The target is a c-type cytochrome from Neisseria.

Target sequence, whose residues carry no prefix: MPLTAEEEAKVKAGPSKASNKEDQIKLGKAVYNANCMACHGAEGKGVEGAFPPLANSDYLKADPKRGIHAILKGLSGKITVNGKEYNSVMPAVALNDEDTANVLTYILNSFNNGGGQIHAADVAKERGK

Starting antibody Fv, with heavy (H:) and light (L:) chains each numbered sequentially: VH: QVQLVQSGGGVVQPGRSLKLSCLASGYLDEWSKMNWVKQRPGRGLEWIGRILFLYELTHYNQDFKDRFTISRDKSKNTLYLQMNSLRPEDTAVYYCARIFAYFLYDWGQGTLVTVSS VL: DIQMTQSPSTLSASVGDRVTITCKASENIYSVLSWYQQKPGKAPKLLIYGASRLHTGVPSRFSGSGSGTDFTLTISSLQPDDFATYYCGQLFGVPVTFGQGTKVEVK

Predicted starting complex, target first:
């Protein structure tokens, strides 16, 4: 169901803009708690056979743009994460570019994923494709 | 906006159970997150927990986790709060509410529960 | 848990007064703060979201300000319809938490 104009304005207003990576991580945690944690867990472990792990994820480490695409477009069909198959549906998440960048930066710097930073401009570029 | 109409309250004895209902009008998509909020007389608001309609995944305030269960019936468009082992301090008005973005946007009218011998 | 401390607990005011209510978070919640109005026997209603943004249909005499840990709700000229209890709330962290409320009552 598409958002109303009022709802779109509220989503676009977002919680805050990050000025550095450390702020992205903190704001990203709030976005994660609100939008991701129910399926992927507080520690990003997912649920085997149902929801892929975000922790130590070979899928995300191979190409962080996969995270952008999953949020913007959703994810369905079979994928393999850390040697295990998953086929659950992840619907697109209605997040603005800043919140998407923040939550992905949080994920990359948490859950044993080795670090990284996603910028709102990176998300905007992928949304425009 | 969604209208939320609550029912199921009443007076019960300590140790008993009660199930509250919250009927939604209008469309709720799979990303809908519905909450229960407690307000004791003369006290503030206390979040009980929420359910994400996608896979019906729940998350609870730890203070309520052991005795309260949130569920829903998709066919009836109805949210439930199951309250077990009720205590006098559970006497309160209970609200259902829908999260949108980062705030509680739609609220039900509230349901009074009185736990008294 | 993020503790929300609201002050004052009770405020006596007259129609026409400027009313200010404060809310302090125990940690940085950026601008992820909302204000709610509750009248006796009624459910809370959203007034302000994102610390400072007016919800649709809320009179312009209401305003919100602040970021980080310190937030303020202001009613520029109190009207009879504004005697109510006001709560701040945060959905930045988990669990969701609220201030203890501020009752604005007739002086």
């Amino acid at each position: 169901m598409p958002l109303t104009a009022e709802e779109e304005a509220k989503v676009k207003a977002g919680p805050s803009k990050a000025s550095n990576k450390e702020d992205q991580i903190k704001l990203g945690k709030a976005v994660y708690n609100a939008n991701c944690m129910a399926c992927h867990g507080a520690e990003g472990k997912g649920v085997e056979g149902a929801f892929p792990p975000l922790a130590n994820s070979d899928y995300l480490k191979a190409d962080p743009k996969r995270g952008i695409h999953a949020i913007l477009k959703g994810l369905s069909g079979k994928i393999t994460v850390n040697g295990k198959e998953y086929n659950s549906v992840m619907p697109a998440v209605a997040l603005n570019d800043e919140d998407t960048a923040n939550v992905l930066t949080y994920i990359l710097n948490s859950f044993n994923n080795g670090g990284g930073q996603i910028h709102a401009a990176d998300v905007a570029k992928e949304r425009g494709k | 906006q969604v209208q939320l109409v609550q029912s199921g309250g009443g007076v019960v004895q300590p140790g008993r159970s009660l199930k509250l209902s919250c009927l939604a009008s209008g469309y709720l998509d799979e990303w809908s997150k519905m909450n229960w909020v407690k307000q004791r007389p003369g006290r503030g608001l206390e979040w009980i927990g929420r359910i994400l309609f996608l896979y019906e995944l729940t998350h609870y305030n730890q203070d309520f986790k052991d005795r309260f269960t949130i569920s829903r019936d998709k066919s009836k468009n109805t949210l439930y709060l199951q309250m077990n082992s009720l205590r006098p301090e559970d006497t309160a008005v209970y609200y259902c509410a829908r999260i949108f973005a980062y705030f509680l946007y739609d609220w039900g009218q509230g349901t009074l529960v009185t736990v008294s011998s | 848990d993020i503790q929300m401390t609201q002050s004052p607990s009770t405020l006596s005011a007259s129609v026409g007064d400027r009313v200010t209510i404060t809310c302090k978070a125990s940690e940085n919640i950026y601008s992820v703060l909302s204000w709610y109005q509750q009248k006796p026997g009624k459910a809370p209603k959203l007034l302000i979201y994102g610390a400072s943004r007016l919800h649709t249909g809320v009179p312009s005499r209401f305003s919100g300000s602040g970021s980080g840990t310190d937030f303020t709700l202001t009613i520029s000229s109190l009207q009879p319809d504004d005697f109510a209890t006001y709560y701040c709330g945060q959905l930045f962290g988990v669990p969701v938490t609220f201030g203890q409320g501020t009752k604005v009552e007739v002086k």

Every structure and binding outcome here comes from prediction, and none has been measured.

## Mutant 1: H:27 and L:53

The edits are Y to H at position H:27 and R to Q at position L:53. Against the starting design, which serves as the reference, the pair is computed to be strongly unfavorable. H:Y27 in CDR-H1 rests on the target's terminal M1, and L:R53 in CDR-L2 lies against A13. Both replacements are smaller and may cover less surface, but the mutant has no reliable pose to confirm this. Neither is kept.

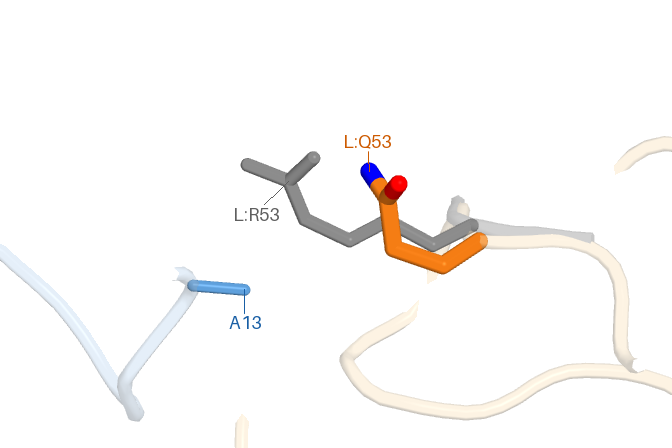
R to Q at position L:53 beside target A13, laid onto the reference pose, with the old side chain gray, the new one orange and the target blue. Only one of the repeated predictions is pictured each time, with dashes for its possible hydrogen bonds; some don't hold up in repeat predictions, and the text doesn't count them.

## Mutant 2: H:55, H:100 and L:94

Y to T at position H:55, F to L at position H:100 and V to R at position L:94 are together computed to be highly unfavorable. In the reference, H:Y55 meets F51 and hydrogen-bonds to the V89 backbone, H:F100 nestles among L3, E7, K10 and V11, and L:V94 touches N33. The mutant cannot be placed with confidence. Losing the aromatic rings is a plausible cause, as is introducing a long, charged arginine.

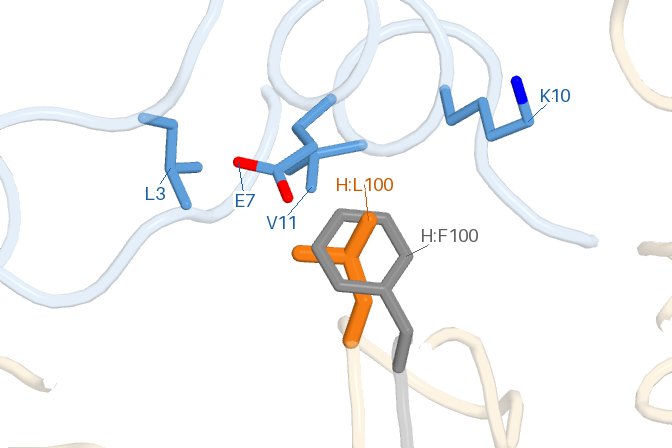
F to L at position H:100, with target L3, E7, K10 and V11.

## Mutant 3: H:57, H:100 and H:103

This mutant carries L to M at position H:57 and F to N at positions H:100 and H:103. It is computed to be very unfavorable, and its pose is uncertain. H:L57 normally lies against A38, C39 and F51, while both CDR-H3 phenylalanines touch K10. A small, polar asparagine probably cannot replace a ring against the hydrocarbon stem of that lysine.

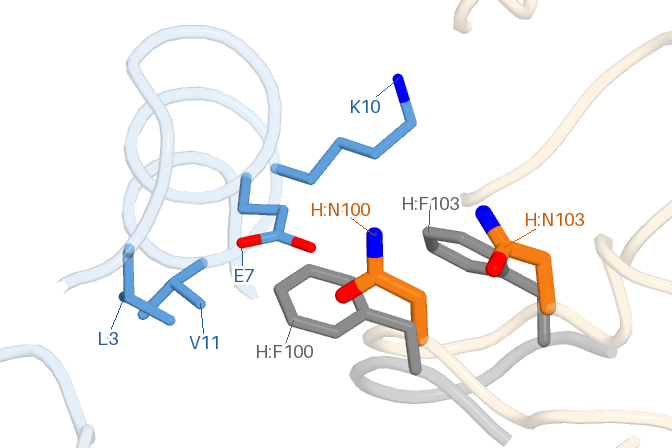
F to N at positions H:100 and H:103, laid onto the reference pose, with target L3, E7, K10 and V11.

## Mutant 4: H:50 and L:30

Combining R to T at position H:50 with Y to D at position L:30 is computed to be strongly unfavorable. H:R50 hydrogen-bonds to the N33 backbone, which threonine is probably too short to reach. L:Y30 in CDR-L1 spreads over S16, D23, K26 and L27 and hydrogen-bonds to D23. Aspartate would give up that coverage and bring like charges together, though no dependable pose emerges to show it.

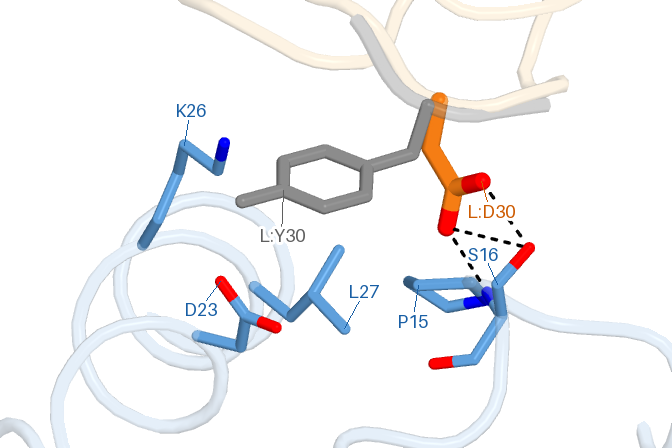
Y to D at position L:30, with target P15, S16, D23, K26 and L27.

## Mutant 5: H:27 and H:57

Here the edits are Y to W at position H:27 and L to F at position H:57, and the result is computed to be unfavorable. H:W27 loses the tyrosine's hold on M1, while H:F57 merely keeps the leucine's partners, A38, C39 and F51. H:Y102 gains a hydrogen bond to D99 but leaves A34, and H:F100 slips off K10. The larger rings seem to disturb more packing than they add.

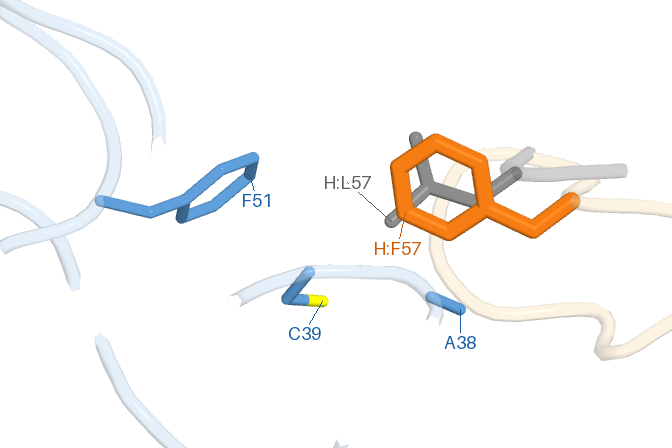
L to F at position H:57, with target A38, C39 and F51.

## Mutant 6: H:105 and L:31

With Y to N at position H:105 and S to A at position L:31, the mutant is computed to be markedly unfavorable. In the reference, H:Y105 hydrogen-bonds to E6 and leans on K10, whereas L:S31 only grazes P15. Both edits remove a hydroxyl, but without a trustworthy pose the loss cannot be traced to either.

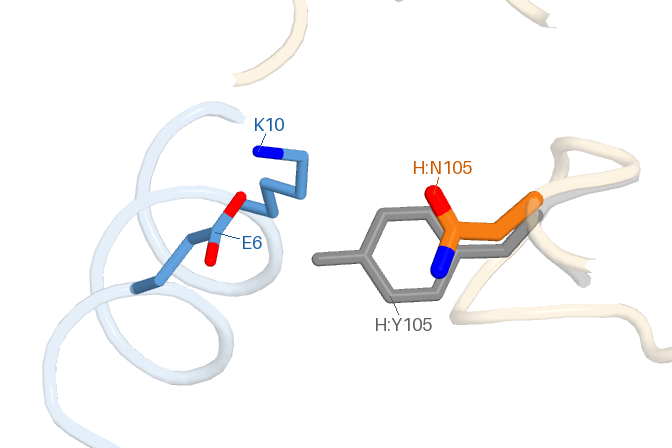
Y to N at position H:105, laid onto the reference pose, with target E6 and K10.

## Mutant 7: H:31, H:55 and L:92

The edits W to M at position H:31, Y to H at position H:55 and F to L at position L:92 are computed to be strongly unfavorable as a set. H:W31 covers the target loop at P91 and V93 and hydrogen-bonds to the A92 backbone. H:Y55 engages F51 and V89, and L:F92 sits on the helix at L27 and A30. Shrinking all these aromatics probably thins the interface, and the mutant finds no settled pose.

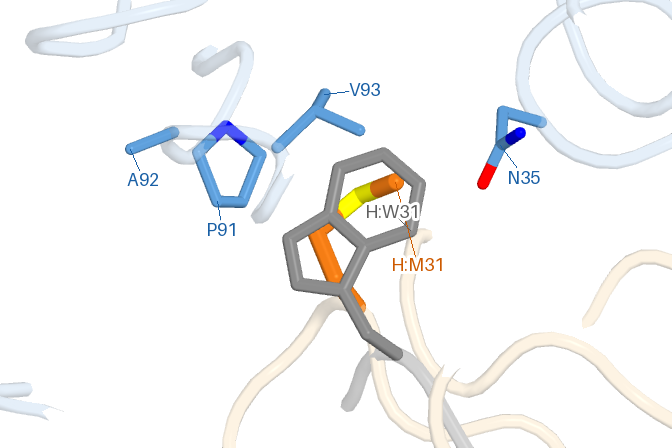
W to M at position H:31, with target N35, P91, A92 and V93.

## Mutant 8: H:103 and L:32

F to A at position H:103, paired with V to F at position L:32, is computed to be highly unfavorable. The first edit removes a ring that lies against K10, and the second adds one where valine touches P15. Either a cavity or crowding could be responsible, since the pose is too uncertain to distinguish them. The starting design remains the reference.

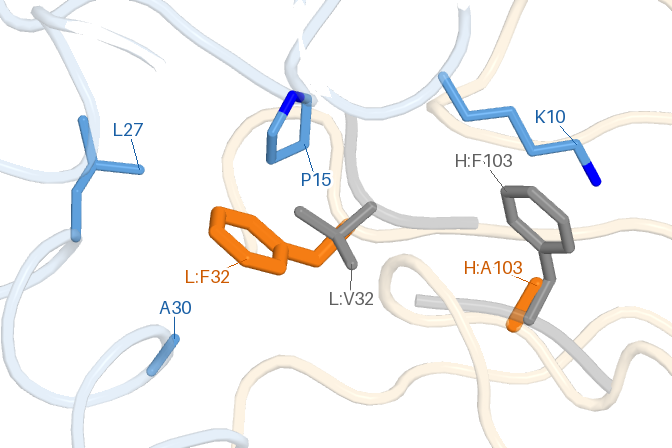
V to F at position L:32 and F to A at position H:103, with target K10, P15, L27 and A30.

## Mutant 9: H:30 and H:101

This mutant has E to P at position H:30 and A to Q at position H:101, and it is computed to be favorable. The alanine in CDR-H3 makes no lasting contact, but H:Q101 reaches V11 and hydrogen-bonds to the A94 backbone. H:Y102 also gains V31, and L:S31 bonds to S16.

H:P30 gives up the glutamate's contact with P91, as does H:L54, and H:W31 trades A92 and V93 for V89. The glutamine's reach may outweigh these losses, though proline could also help by stiffening CDR-H1. Both edits enter the reference.

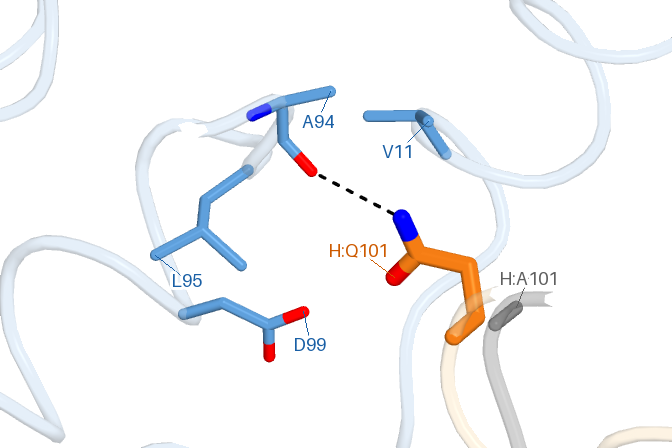
A to Q at position H:101, with target V11, A94, L95 and D99.

## Mutant 10: H:31 and H:98

Making W to Y at position H:31 and R to G at position H:98 is computed to be unfavorable. H:Y31 stays on P91, bonds to its backbone and exchanges V89 for V93. Glycine, however, abolishes the salt bridge from H:R98 to E7. Other contacts shift both ways, so the missing charge pair and a looser CDR-H3 are likely but unproven causes. The reference stands.

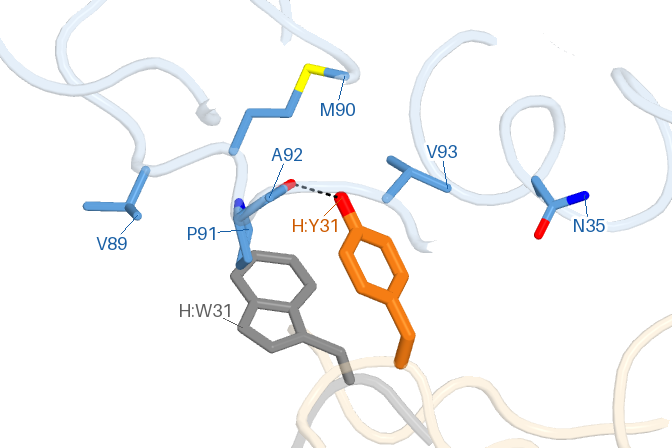
W to Y at position H:31, with target N35, V89, M90, P91, A92 and V93.

## Mutant 11: H:52, H:102 and H:105

The edits are L to Y at position H:52, Y to Q at position H:102 and Y to S at position H:105. Their combined effect is computed to be very unfavorable, with no reliable pose. In the reference, H:L52 touches A38, H:Y102 lies against P15 and V31, and H:Y105 engages E6 and K10. Tyrosine may crowd A38, and glutamine is probably a poor match for a nonpolar proline and valine.

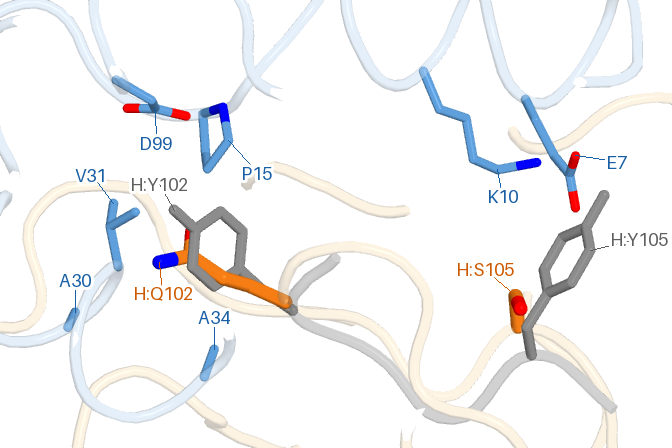
Y to Q at position H:102 and Y to S at position H:105, with target E7, K10, P15, A30, V31, A34 and D99.

## Mutant 12: H:50, H:52 and H:57

In CDR-H2, R to Y at position H:50, L to I at position H:52 and L to M at position H:57 are jointly computed to be unfavorable. H:Y50 touches A38 but forfeits the arginine's bond to the N33 backbone. H:I52 preserves contact with A38, while H:M57 keeps F51 and loses C39. H:W31 also leaves V89. The added packing apparently fails to repay these losses, and the edits are dropped.

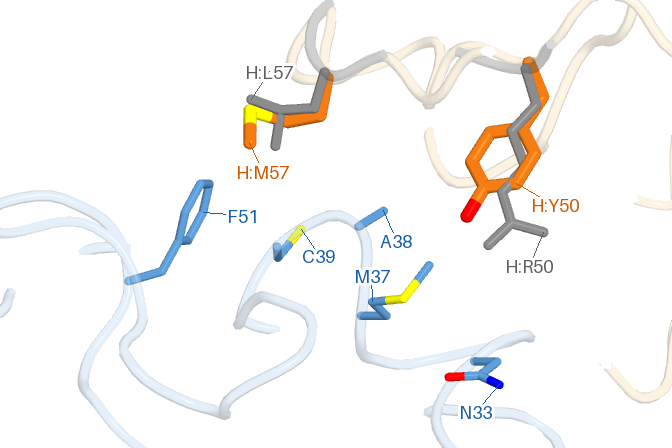
L to M at position H:57 and R to Y at position H:50, with target N33, M37, A38, C39 and F51.

## Mutant 13: H:103, L:30 and L:32

F to Y at position H:103, Y to F at position L:30 and V to F at position L:32 give a mutant that is computed to be favorable. L:F32 extends beyond P15 to L27 and A30, a nonpolar patch well suited to a ring. L:F30 loses the hydrogen bond to D23 but still covers D23, K26 and L27, and adds S16. H:Y103 leaves K10, which H:F100 regains. H:Y102 now bonds to D99, and L:S31 switches its side-chain bond from S16 to the P15 backbone.

Mutant 8 also carries L:F32, so its loss may stem from H:A103 or from the different surroundings. This mutant becomes the reference.

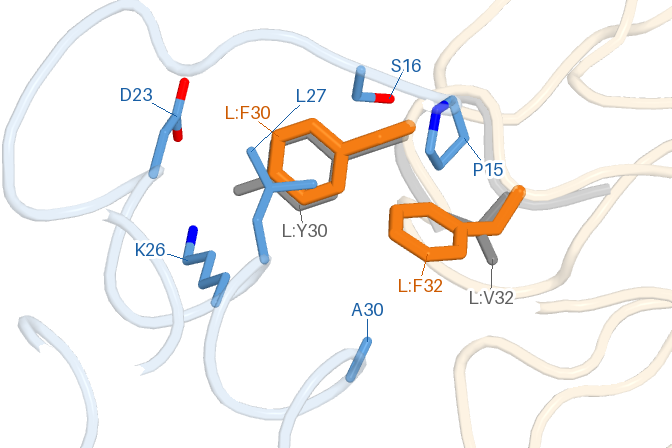
Y to F at position L:30 and V to F at position L:32, with target P15, S16, D23, K26, L27 and A30.

## Mutant 14: H:34 and H:105

The pair M to I at position H:34 and Y to V at position H:105 is computed to be favorable. Neither residue at H:34 has a lasting target contact. H:V105 loses the tyrosine's bond to E6 and only brushes K10, while L:H55 moves against E6. These contacts do not readily explain the gain. Since mutants with asparagine or serine at H:105 fare badly, a nonpolar group there may support the loop. Both edits are carried forward.

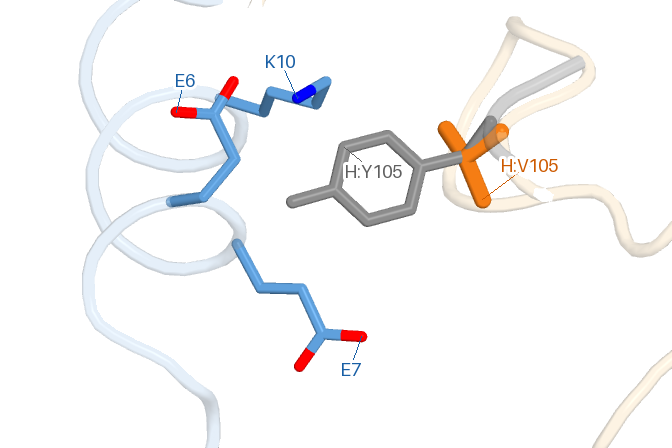
Y to V at position H:105, with target E6, E7 and K10.

## Mutant 15: H:102 and L:55

Y to F at position H:102 with H to R at position L:55 is computed to be strongly unfavorable. H:F102 cannot make the hydroxyl's bond to D99, and it moves from P15 and V31 toward A30 while keeping A34. L:R55 abandons the histidine's bonds to E6 and K10, instead reaching L3, the backbone of M1 and P2, and the charge of E7. The pose shifts, and both H:R98 and H:F100 lose E7. The new salt bridge may therefore displace an existing one. The reference is unchanged.

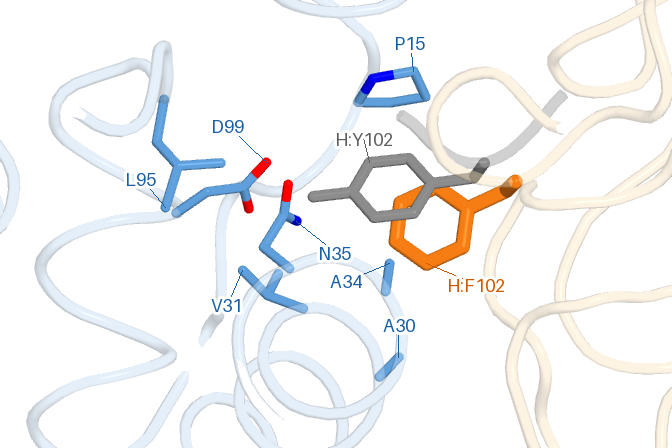
Y to F at position H:102, with target P15, A30, V31, A34, N35, L95 and D99.

## Mutant 16: H:100 and L:32

With F to R at position H:100 and F to I at position L:32, the outcome is computed to be highly unfavorable. H:R100 forms a salt bridge with E7 but lets go of L3, K10 and V11. L:I32 retains only P15, leaving L27 and A30. The bond from H:Y102 to D99 also disappears. A charge pair seems a poor exchange for broad aromatic packing, and neither edit is kept.

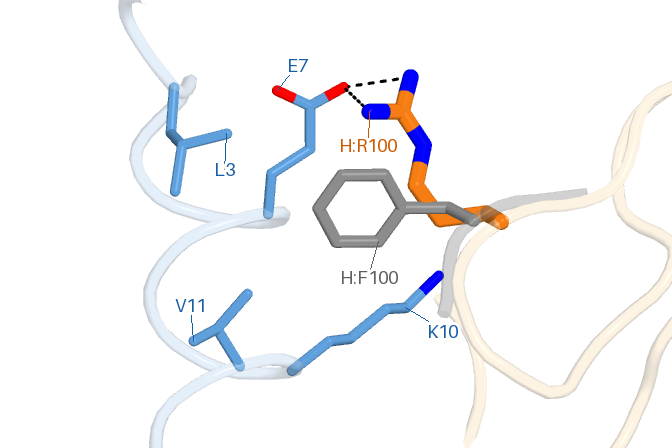
F to R at position H:100, with target L3, E7, K10 and V11.

## What the target wants

The best design is mutant 14, which includes the edits of mutants 9 and 13. It has a confidently predicted interface and is computed to be far more favorable than the start.

Its sequence is: VH: QVQLVQSGGGVVQPGRSLKLSCLASGYLDPWSKINWVKQRPGRGLEWIGRILFLYELTHYNQDFKDRFTISRDKSKNTLYLQMNSLRPEDTAVYYCARIFQYYLVDWGQGTLVTVSS VL: DIQMTQSPSTLSASVGDRVTITCKASENIFSFLSWYQQKPGKAPKLLIYGASRLHTGVPSRFSGSGSGTDFTLTISSLQPDDFATYYCGQLFGVPVTFGQGTKVEVK

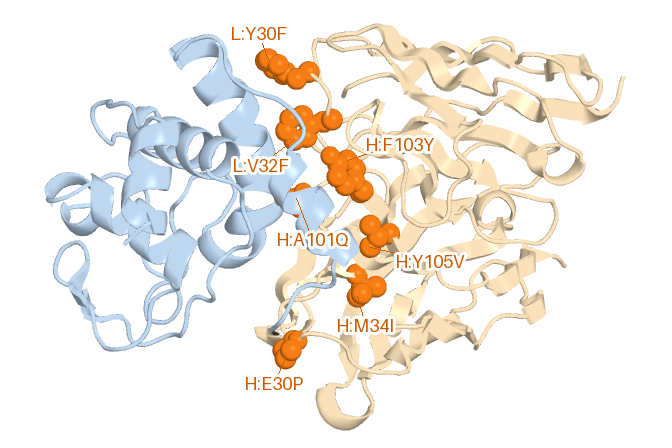
The final complex, with the target pale blue, the binder pale orange and side chains that differ from the start as orange spheres.

Because the edits come in groups, the preference at any single position is an inference. The predictions favor aromatic rings on the target's exposed hydrocarbon: H:F100 among L3, E7, K10 and V11, and L:F30, L:F32 and L:F92 around L27. H:Y102 both covers P15, V31 and A34 and offers a hydroxyl to D99. H:W31 on P91, with H:Y55 and H:L57 on F51, extends the packing to the target's loops.

Around this core, the predictions favor H:Q101 reaching V11 and polar groups of matching length and charge: H:R98 for E7, L:H55 for E6 and K10, and H:R50 for the N33 backbone. The favored design also has a ring at H:103 and valine at H:105, though neither holds the target closely. The predictions argue against replacing the central rings with smaller or charged side chains, placing an acid beside D23, and gaining a salt bridge at the expense of established packing.